# Fitting an antibody to an insect thioesterase

A histidine sat on a helix in the middle of our site, with hydrophobic side chains around it and a loop on either flank. It belonged to the target, acyl-coenzyme A thioesterase 13 isoform X2 from Schizophora flies. The binder was an antibody Fv, with a heavy chain (HC) and a light chain (LC). Every structure and binding effect here, however plausible, was a prediction and not a measurement.

The target sequence was: MFKVTGGGDGRCIGEFRVAKSHLNAAGTLHGGFIATIVDHVTSYALMSTDSHPGTSVDLRVSYMSPAKESDDVIVDATTLKVGKSLAFIDCVLRKKSDGTIIAKGGQTKYVNFKK

The starting binder was: VH: EVQLVQSGRGLVRPGGSLRLSCAASGFTFSDYGMSWVRQGPGMGLEWVSTIAAIADFTYYVDSVKGRFTISRDNSKDTLFLHMTSLRAEDTAVYYCAKALIPSTFLQDYDSWGQGTLVTVSS VL: DIVMTQSPSTLSASVGDRVTITCRASQSVWEFLAWYQQKPGKAPKLLMYKADNLHTGVPSRFSGSGSGTEFTLTISSLQTDDFATYYCQKSYLPPYTFGPGTKVEIK

This is the structural model for those sequences.
């Protein structure tokens, strides 16, 4: 279960504990699930600005270290820029226990909608 | 046809606990966000909690944070609200509600349960 | 936190009247506003979503308009079935706050 623990002003910080349903066949945190987390948390971070929620242009994830069942994972997303047409949001996943980077990613969103 | 069938009424003393359930049918339950909305006697509607379809992201109104827990069992198509440390001001009819479309953040409620009366009284 | 308000709180009207209900948000909600109808003892019923989209099965005498911070629900010719309480709701991104409601009563 993912919980938002902080944020505002273009930032979203949250955490979740890795469950069995989140694992790939190798018993580590599934890359597709990480991408879903990145999409969700970067979108939530953007919505703490004055921006329209927009639509995704791209979603990026670089996988750096595995996480295992029962690991606590901190997810930290920051809006880097909100332009007239495009917004750019960054995201990092870390093990809570030691700060090891599990993944880095982000999203570019099209936001040019009438207010 | 979409149906949301809720558990029966509850009477609880202040400080007590209660678990509400909402059984869903007629749609792919796991694809949709689900919410609890309450209405006190003679009062308007108040959003209480939402569980998103994706990764079970959960959100709460400030007055219930730390006391209420929303959850879902996708194998049984059932939504739950576990309420603890109940107060008189939690007395309300509690509705479960289904989001109109699959979405992470959009909660336009096109289907509602029949409501469950929760009374918190000495 | 966002504050949703509605005006009027109570409205007396006759069958055939044009009725307009206003919802105001303390911060922009863009187009993400829903309208609900509720009759006593019943669950709410979705009328409008994304400010001006009529939900399936809702009579065409209902219409919505607005964006940003100010929204209206209009009933072009009030029918007996329309005497109810109407709520607006911020529908995108938690908190999914409801307005306090507008009761439409028979005159």
């Amino acid at each position: 279960m993912f919980k938002v623990t902080g944020g505002g002003d273009g930032r979203c910080i949250g955490e979740f504990r890795v469950a069995k349903s989140h694992l790939n066949a190798a018993g580590t945190l599934h890359g597709g699930f990480i991408a879903t987390i990145v999409d969700h948390v970067t979108s939530y971070a953007l919505m703490s600005t004055d921006s329209h929620p927009g639509t995704s242009v791209d979603l990026r994830v670089s996988y750096m270290s595995p996480a295992k069942e029962s690991d606590d994972v901190i997810v930290d997303a920051t809006t880097l820029k909100v332009g007239k047409s495009l917004a750019f949001i960054d995201c990092v996943l870390r093990k809570k226990s030691d700060g090891t980077i599990i993944a880095k990613g982000g999203q570019t969103k099209y936001v040019n909608f009438k207010k | 046809e979409v149906q949301l069938v809720q558990s029966g009424r509850g009477l609880v003393r202040p400080g007590g606990s209660l678990r509400l359930s909402c059984a869903a049918s007629g749609f792919t339950f796991s694809d949709y966000g689900m919410s609890w909305v309450r209405q006190g006697p003679g009062m308007g509607l108040e959003w209480v909690s939402t569980i998103a379809a994706i990764a079970d992201f959960t959100y709460y109104v400030d007055s219930v944070k730390g006391r209420f827990t929303i959850s879902r069992d996708n194998s049984k198509d059932t939504l739950f609200l576990h309420m603890t440390s109940l107060r008189a001001e939690d007395t309300a009819v509690y509705y479960c509600a289904k989001a109109l479309i699959p979405s992470t953040f959009l909660q336009d409620y096109d289907s509602w349960g029949q409501g469950t009366l929760v009374t918190v009284s000495s | 936190d966002i504050v949703m308000t509605q005006s009027p709180s109570t409205l007396s009207a006759s069958v055939g009247d044009r009725v307009t209900i206003t919802c105001r948000a303390s911060q922009s909600v863009w187009e993400f506003l829903a309208w609900y109808q509720q009759k006593p003892g019943k669950a709410p019923k979705l009328l409008m979503y994304k400010a001006d989209n009529l939900h399936t099965g809702v009579p065409s005498r209902f219409s919505g308009s607005g964006s940003g911070t100010e929204f209206t629900l209009t009933i072009s010719s009030l029918q007996t079935d329309d005497f109810a309480t109407y709520y607006c709701q911020k529908s995108y991104l938690p908190p999914y706050t409801f307005g306090p409601g507008t009761k439409v009563e028979i005159k």

Numbering ran sequentially along each chain. Binder residues carry HC or LC, and all others are the target's.

Our histidine was H40. At the start, HC Y59 hydrogen-bonded to it, while HC F57 and HC F105 leaned against it. The light chain covered Y44, M47 and the loop around H52. Each variant was compared with its parent, the best design up to that point.

## LC W to E at position 30

The form with LC W to E at position 30 was predicted to grip the target far less tightly. In the parent, this CDR-L1 tryptophan lay against S51, H52 and K115. The variant could not be placed reliably, so we can only infer the cause: glutamate removed a broad ring and brought negative charge near D50. The parent stayed.

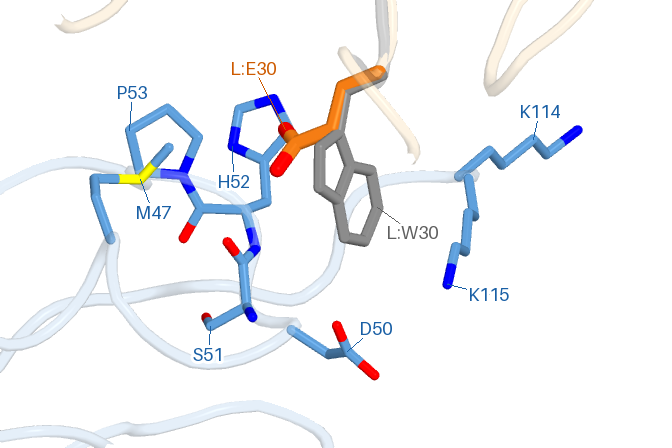
LC W to E at position 30, overlaid on the parent's pose near D50, S51, H52 and K115, with the old side chain gray, the new one orange and target residues blue. In every panel, a dashed line is a polar contact in that particular model; some don't hold up in repeat predictions, and the text doesn't count them.

## HC D to G at position 56 and F to P at position 105

Swapped into the parent, HC D to G at position 56 and F to P at position 105 severely impaired predicted binding. HC D56 had only grazed M1 and F2, whereas HC F105, in CDR-H3, had rested on H40 and S43. No trustworthy pose emerged. Losing that ring was a plausible cause, but glycine and proline can both reshape a loop. Neither replacement was kept.

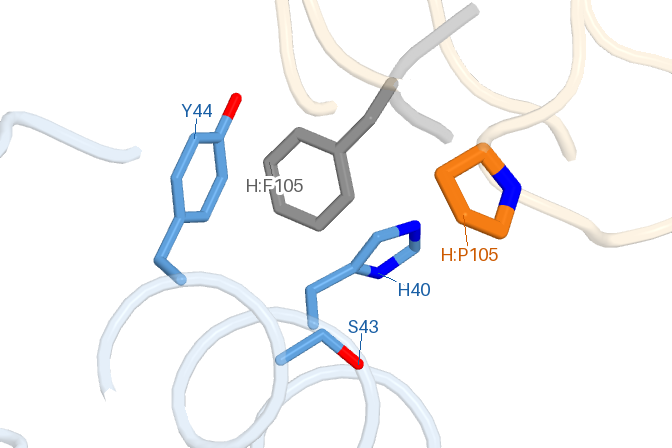
HC F to P at position 105, with target H40, S43 and Y44.

## HC T to V at position 104 and LC P to R at position 94

The binder was next modified through HC T to V at position 104 and LC P to R at position 94, and its predicted affinity fell. The threonine had brushed H40, and the proline had sat against Y44. Again the model settled on no clear arrangement. Arginine may have been a poor substitute for a compact ring that also stiffened CDR-L3, though the valine could have contributed. The pair was dropped.

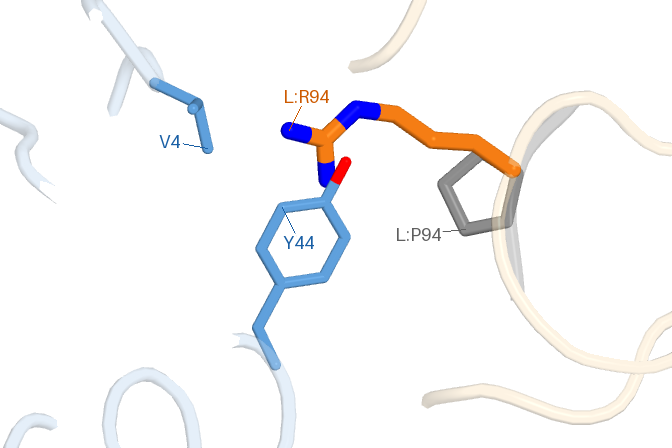
LC P to R at position 94, overlaid on the parent's pose beside target V4 and Y44.

## LC S to R at position 28 and Y to N at position 92

The form with LC S to R at position 28 and Y to N at position 92 was predicted to grip more tightly. The serine had made no lasting contact, while arginine just reached D50, perhaps with some electrostatic benefit. Asparagine only skimmed M47 and P53, where the tyrosine had nestled, and HC F105 now reached M47. These modest shifts did not clearly explain the gain or divide the credit. This variant became the parent.

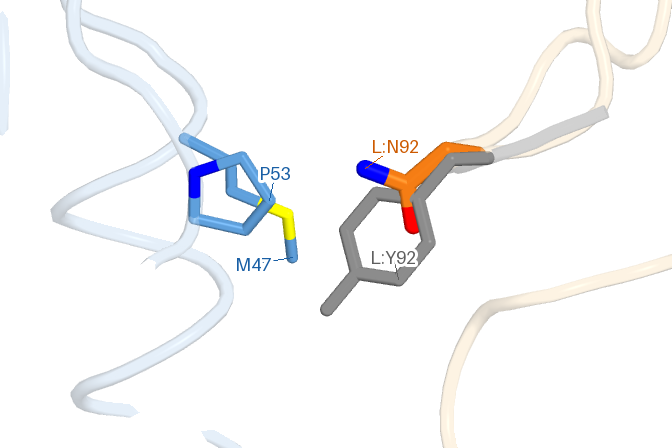
LC Y to N at position 92, with target M47 and P53.

## HC I to L at position 54 and Y to H at position 59

Introducing HC I to L at position 54 and Y to H at position 59 impaired modelled binding. Leucine gave up the isoleucine's contact with T36. The tyrosine had spanned V4, H40 and Y44, but the shorter histidine held only Y44, hydrogen-bonding there instead of to H40.

Elsewhere, contacts with F33 and M47 were lost, while CDR-L1 gained some with H52 and P53. Letting go of the central histidine may have mattered, although neither replacement was tested alone. The parent stayed.

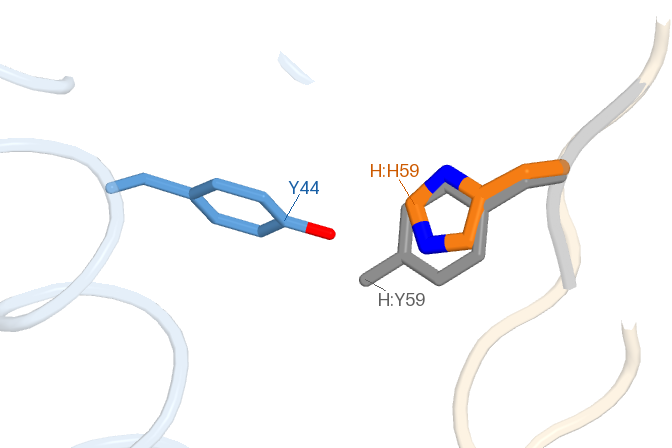
HC Y to H at position 59 beside target Y44, with the parent overlaid on the variant's pose.

## HC F to R at position 57

With HC F to R at position 57, the binder's computed affinity fell steeply. This CDR-H2 phenylalanine had fitted among F2, I37 and H40, and the variant yielded no dependable pose. That largely hydrophobic niche probably offered little compensation for burying a charge. The phenylalanine was retained.

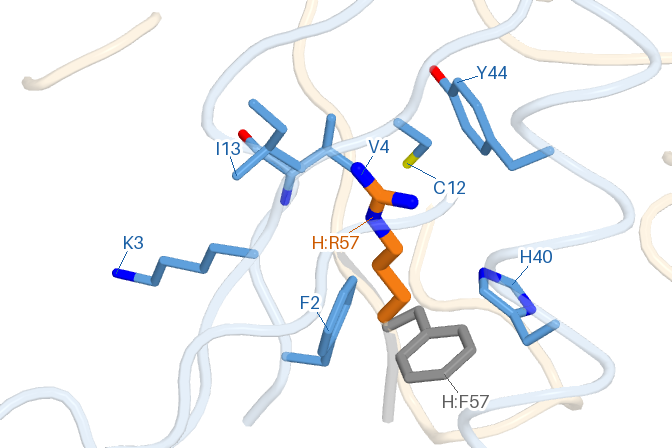
HC F to R at position 57, overlaid on the parent's pose near target F2, V4, H40 and Y44.

## LC L to F at position 93

The form with LC L to F at position 93 was expected to hold the target more tightly. Leucine had touched Y44 and M47. Phenylalanine kept those and extended to S43 and P53, although HC F105 lost M47. The larger, flat side chain seemed to fill the space between helix and loop more completely. This variant became the parent.

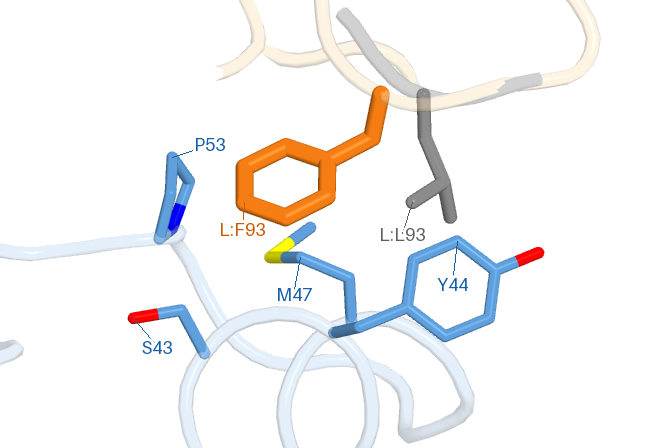
LC L to F at position 93, with target S43, Y44, M47 and P53.

## HC A to G at position 53

Placed in the parent, HC A to G at position 53 left predicted binding about the same. Neither residue engaged the target steadily, so the methyl group apparently mattered little. LC P94 slipped off Y44 without an evident net cost. The alanine stayed.

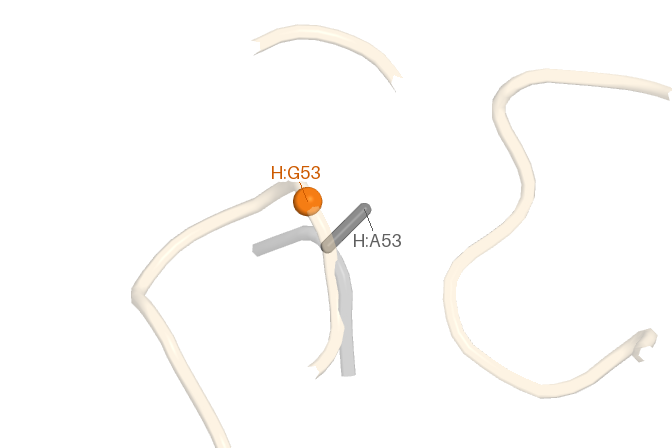
HC A to G at position 53, with no target residue close enough to be drawn.

## HC F to Y at position 57

The binder was then modified through HC F to Y at position 57, and its predicted affinity fell. Tyrosine met F2, I37 and H40 just as phenylalanine had, and the only contact lost was between LC F93 and P53. The contacts thus explained little. Perhaps this niche disliked even a hydroxyl, which would agree with the arginine result. The parent stayed.

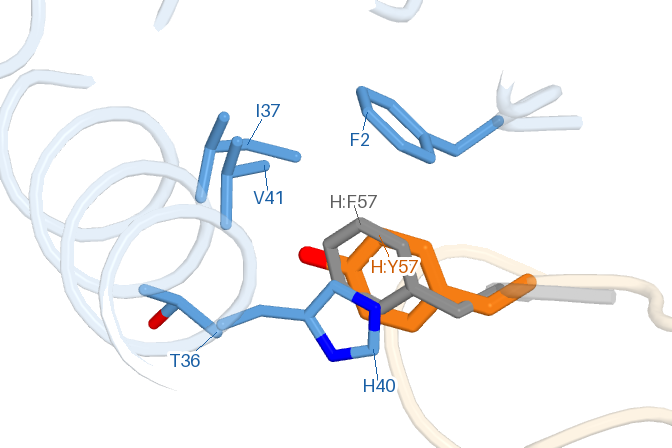
HC F to Y at position 57, with target F2, T36, I37, H40 and V41.

## HC D to F at position 56 and LC W to H at position 30

The form with HC D to F at position 56 and LC W to H at position 30 gripped more tightly in the prediction. Where aspartate had hovered at the edge of M1 and F2, phenylalanine settled among M1, F2, F16, H22, F33 and I37, and its backbone hydrogen-bonded to that of F2. Meanwhile HC A55 lost F33, and HC T58 lost its bond to the F2 backbone.

On the other flank, histidine covered less than tryptophan but kept H52 and the hydrogen bond to the S51 backbone, adding one to the D50 backbone. LC R28 also bonded to the K115 backbone. Filling a hydrophobic pocket was an appealing explanation, but either replacement could have helped. Both were carried forward.

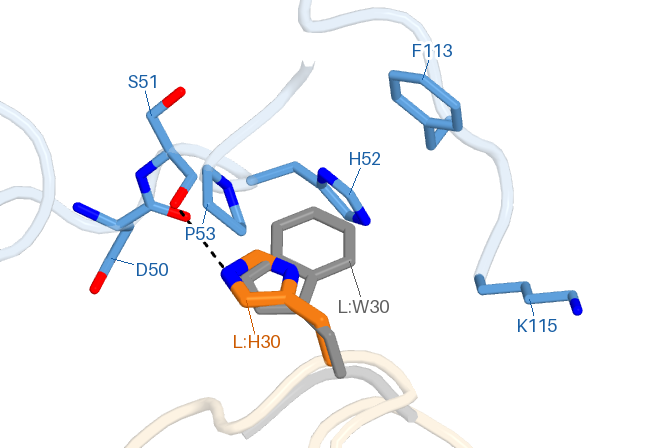
LC W to H at position 30, with target D50, S51, H52, P53 and K115.

## LC H to Y at position 30 and F to D at position 32

Swapped into this parent, LC H to Y at position 30 and F to D at position 32 greatly weakened modelled binding. Tyrosine lay along S51, H52 and K115, trading the histidine's backbone bonds for one to the H52 backbone. Aspartate abandoned the phenylalanine's hold on H52 and P53.

LC R28 and LC E31 lost their hydrogen bonds, and HC Y59 no longer leaned on H40, though HC F105 regained M47. Since the tyrosine resembled the earlier tryptophan, the aspartate was the likelier cause, but that was not isolated. Both were discarded.

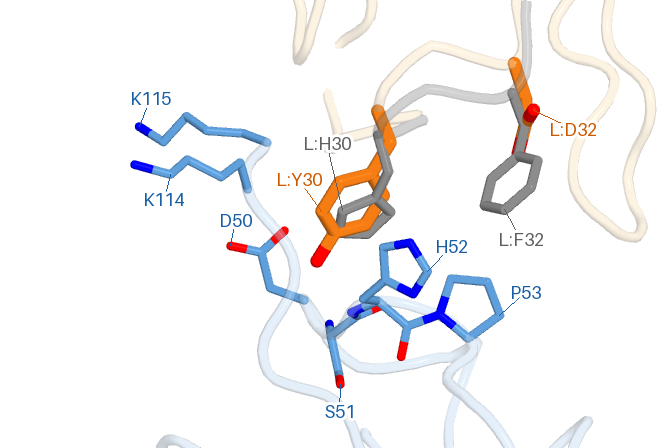
LC H to Y at position 30 and F to D at position 32, with target D50, S51, H52, P53 and K115.

## HC F to I at position 57 and F to W at position 105

Through HC F to I at position 57 and F to W at position 105, the binder's expected affinity dropped sharply. Isoleucine kept I37 and H40 but missed F2. Tryptophan kept H40 and S43 but missed Y44, which the parent's phenylalanine had reached. HC A55 regained F33, yet HC F56 came away from M1 and F2, backbone bond included. Both replacements were hydrophobic, suggesting that shape mattered too. The parent stayed.

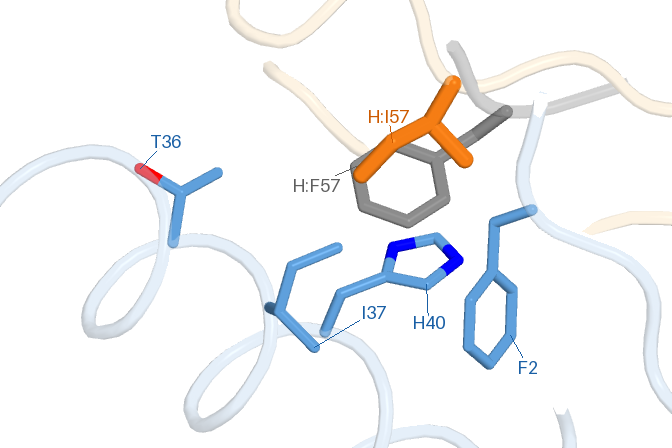
HC F to I at position 57, with target F2, T36, I37 and H40.

## HC F to L at position 56 and T to R at position 104

The form with HC F to L at position 56 and T to R at position 104 was predicted to grip about as tightly as the parent. Leucine preserved the backbone bond and the pocket contacts, except H22. Arginine still met H40, as threonine had, and added a salt bridge to D39. HC I54 and HC F57 picked up T36 and V41 respectively, while LC H30 lost its D50 bond. Both replacements may have been neutral, or they may have offset each other. Neither was adopted.

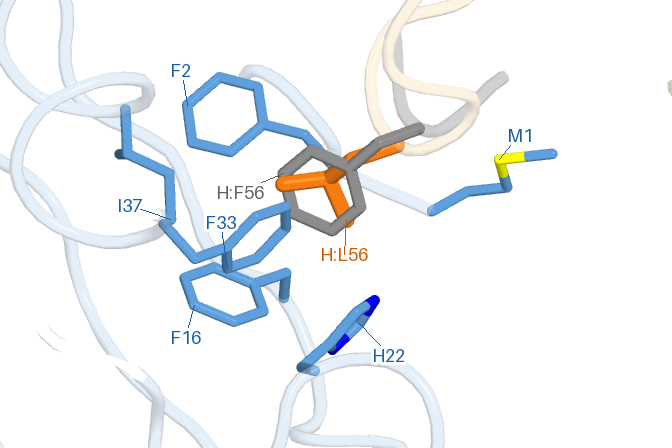
HC F to L at position 56, with target M1, F2, F16, H22, F33 and I37.

## HC F to W at position 56 and Y to N at position 59

Introduced together, HC F to W at position 56 and Y to N at position 59 badly impaired computed binding. Tryptophan kept F2, F33, I37 and the backbone bond, but exchanged M1, F16 and H22 for T36, perhaps being too bulky for the pocket. Asparagine, like the earlier histidine, left H40 and hydrogen-bonded to Y44. LC F93 lost S43 and P53, while LC H30 gained a bond to the H52 backbone. Either replacement could have been responsible, and the parent stayed.

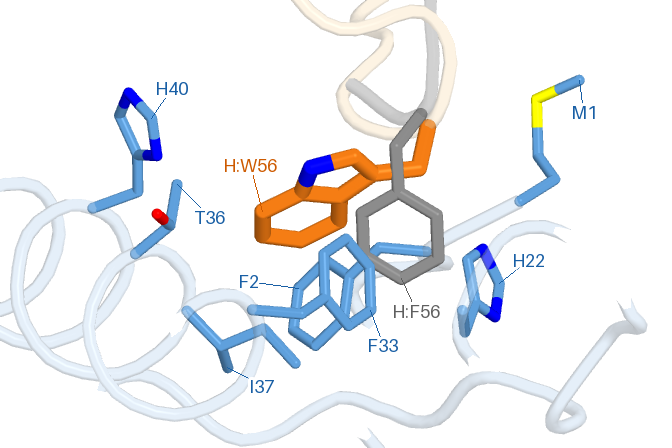
HC F to W at position 56, with target M1, F2, H22, F33, T36, I37 and H40.

## What this target wanted

The best design carried HC F56 with LC R28, H30, N92 and F93. It was predicted to bind far better than the start, with a confidently modelled interface.

Its sequence was: VH: EVQLVQSGRGLVRPGGSLRLSCAASGFTFSDYGMSWVRQGPGMGLEWVSTIAAIAFFTYYVDSVKGRFTISRDNSKDTLFLHMTSLRAEDTAVYYCAKALIPSTFLQDYDSWGQGTLVTVSS VL: DIVMTQSPSTLSASVGDRVTITCRASQRVHEFLAWYQQKPGKAPKLLMYKADNLHTGVPSRFSGSGSGTEFTLTISSLQTDDFATYYCQKSNFPPYTFGPGTKVEIK

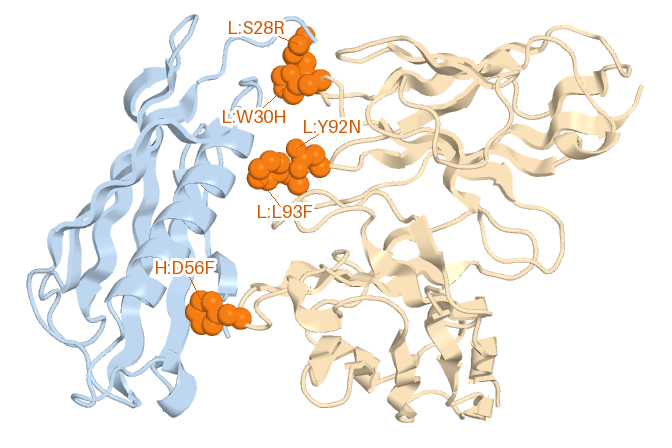
The final complex, with the target pale blue, the binder pale orange and side chains that differ from the start as orange spheres.

The predictions favored aromatic rings around H40. The clearest case was phenylalanine at HC 57, where arginine and even tyrosine cost predicted affinity. HC Y59 and HC F105 also seemed worth keeping, though they were only ever replaced in pairs. The pocket lined by F2, F16, F33 and I37 appeared to suit phenylalanine or leucine at HC 56.

On the light chain, the predictions favored phenylalanine at LC 93, bridging M47 and P53. More tentatively, they favored LC F32 against H52 and P53, LC P94 against Y44, and LC R28 and H30 offering hydrogen bonds to the target's backbone.

They argued against glutamate at LC 30 and, with the doubt that paired replacements leave, against aspartate at LC 32, short polar residues at HC 59, isoleucine at HC 57 and tryptophan at HC 56 or 105. In these models, the target preferred well-fitted hydrophobic side chains, with charges kept to the rim.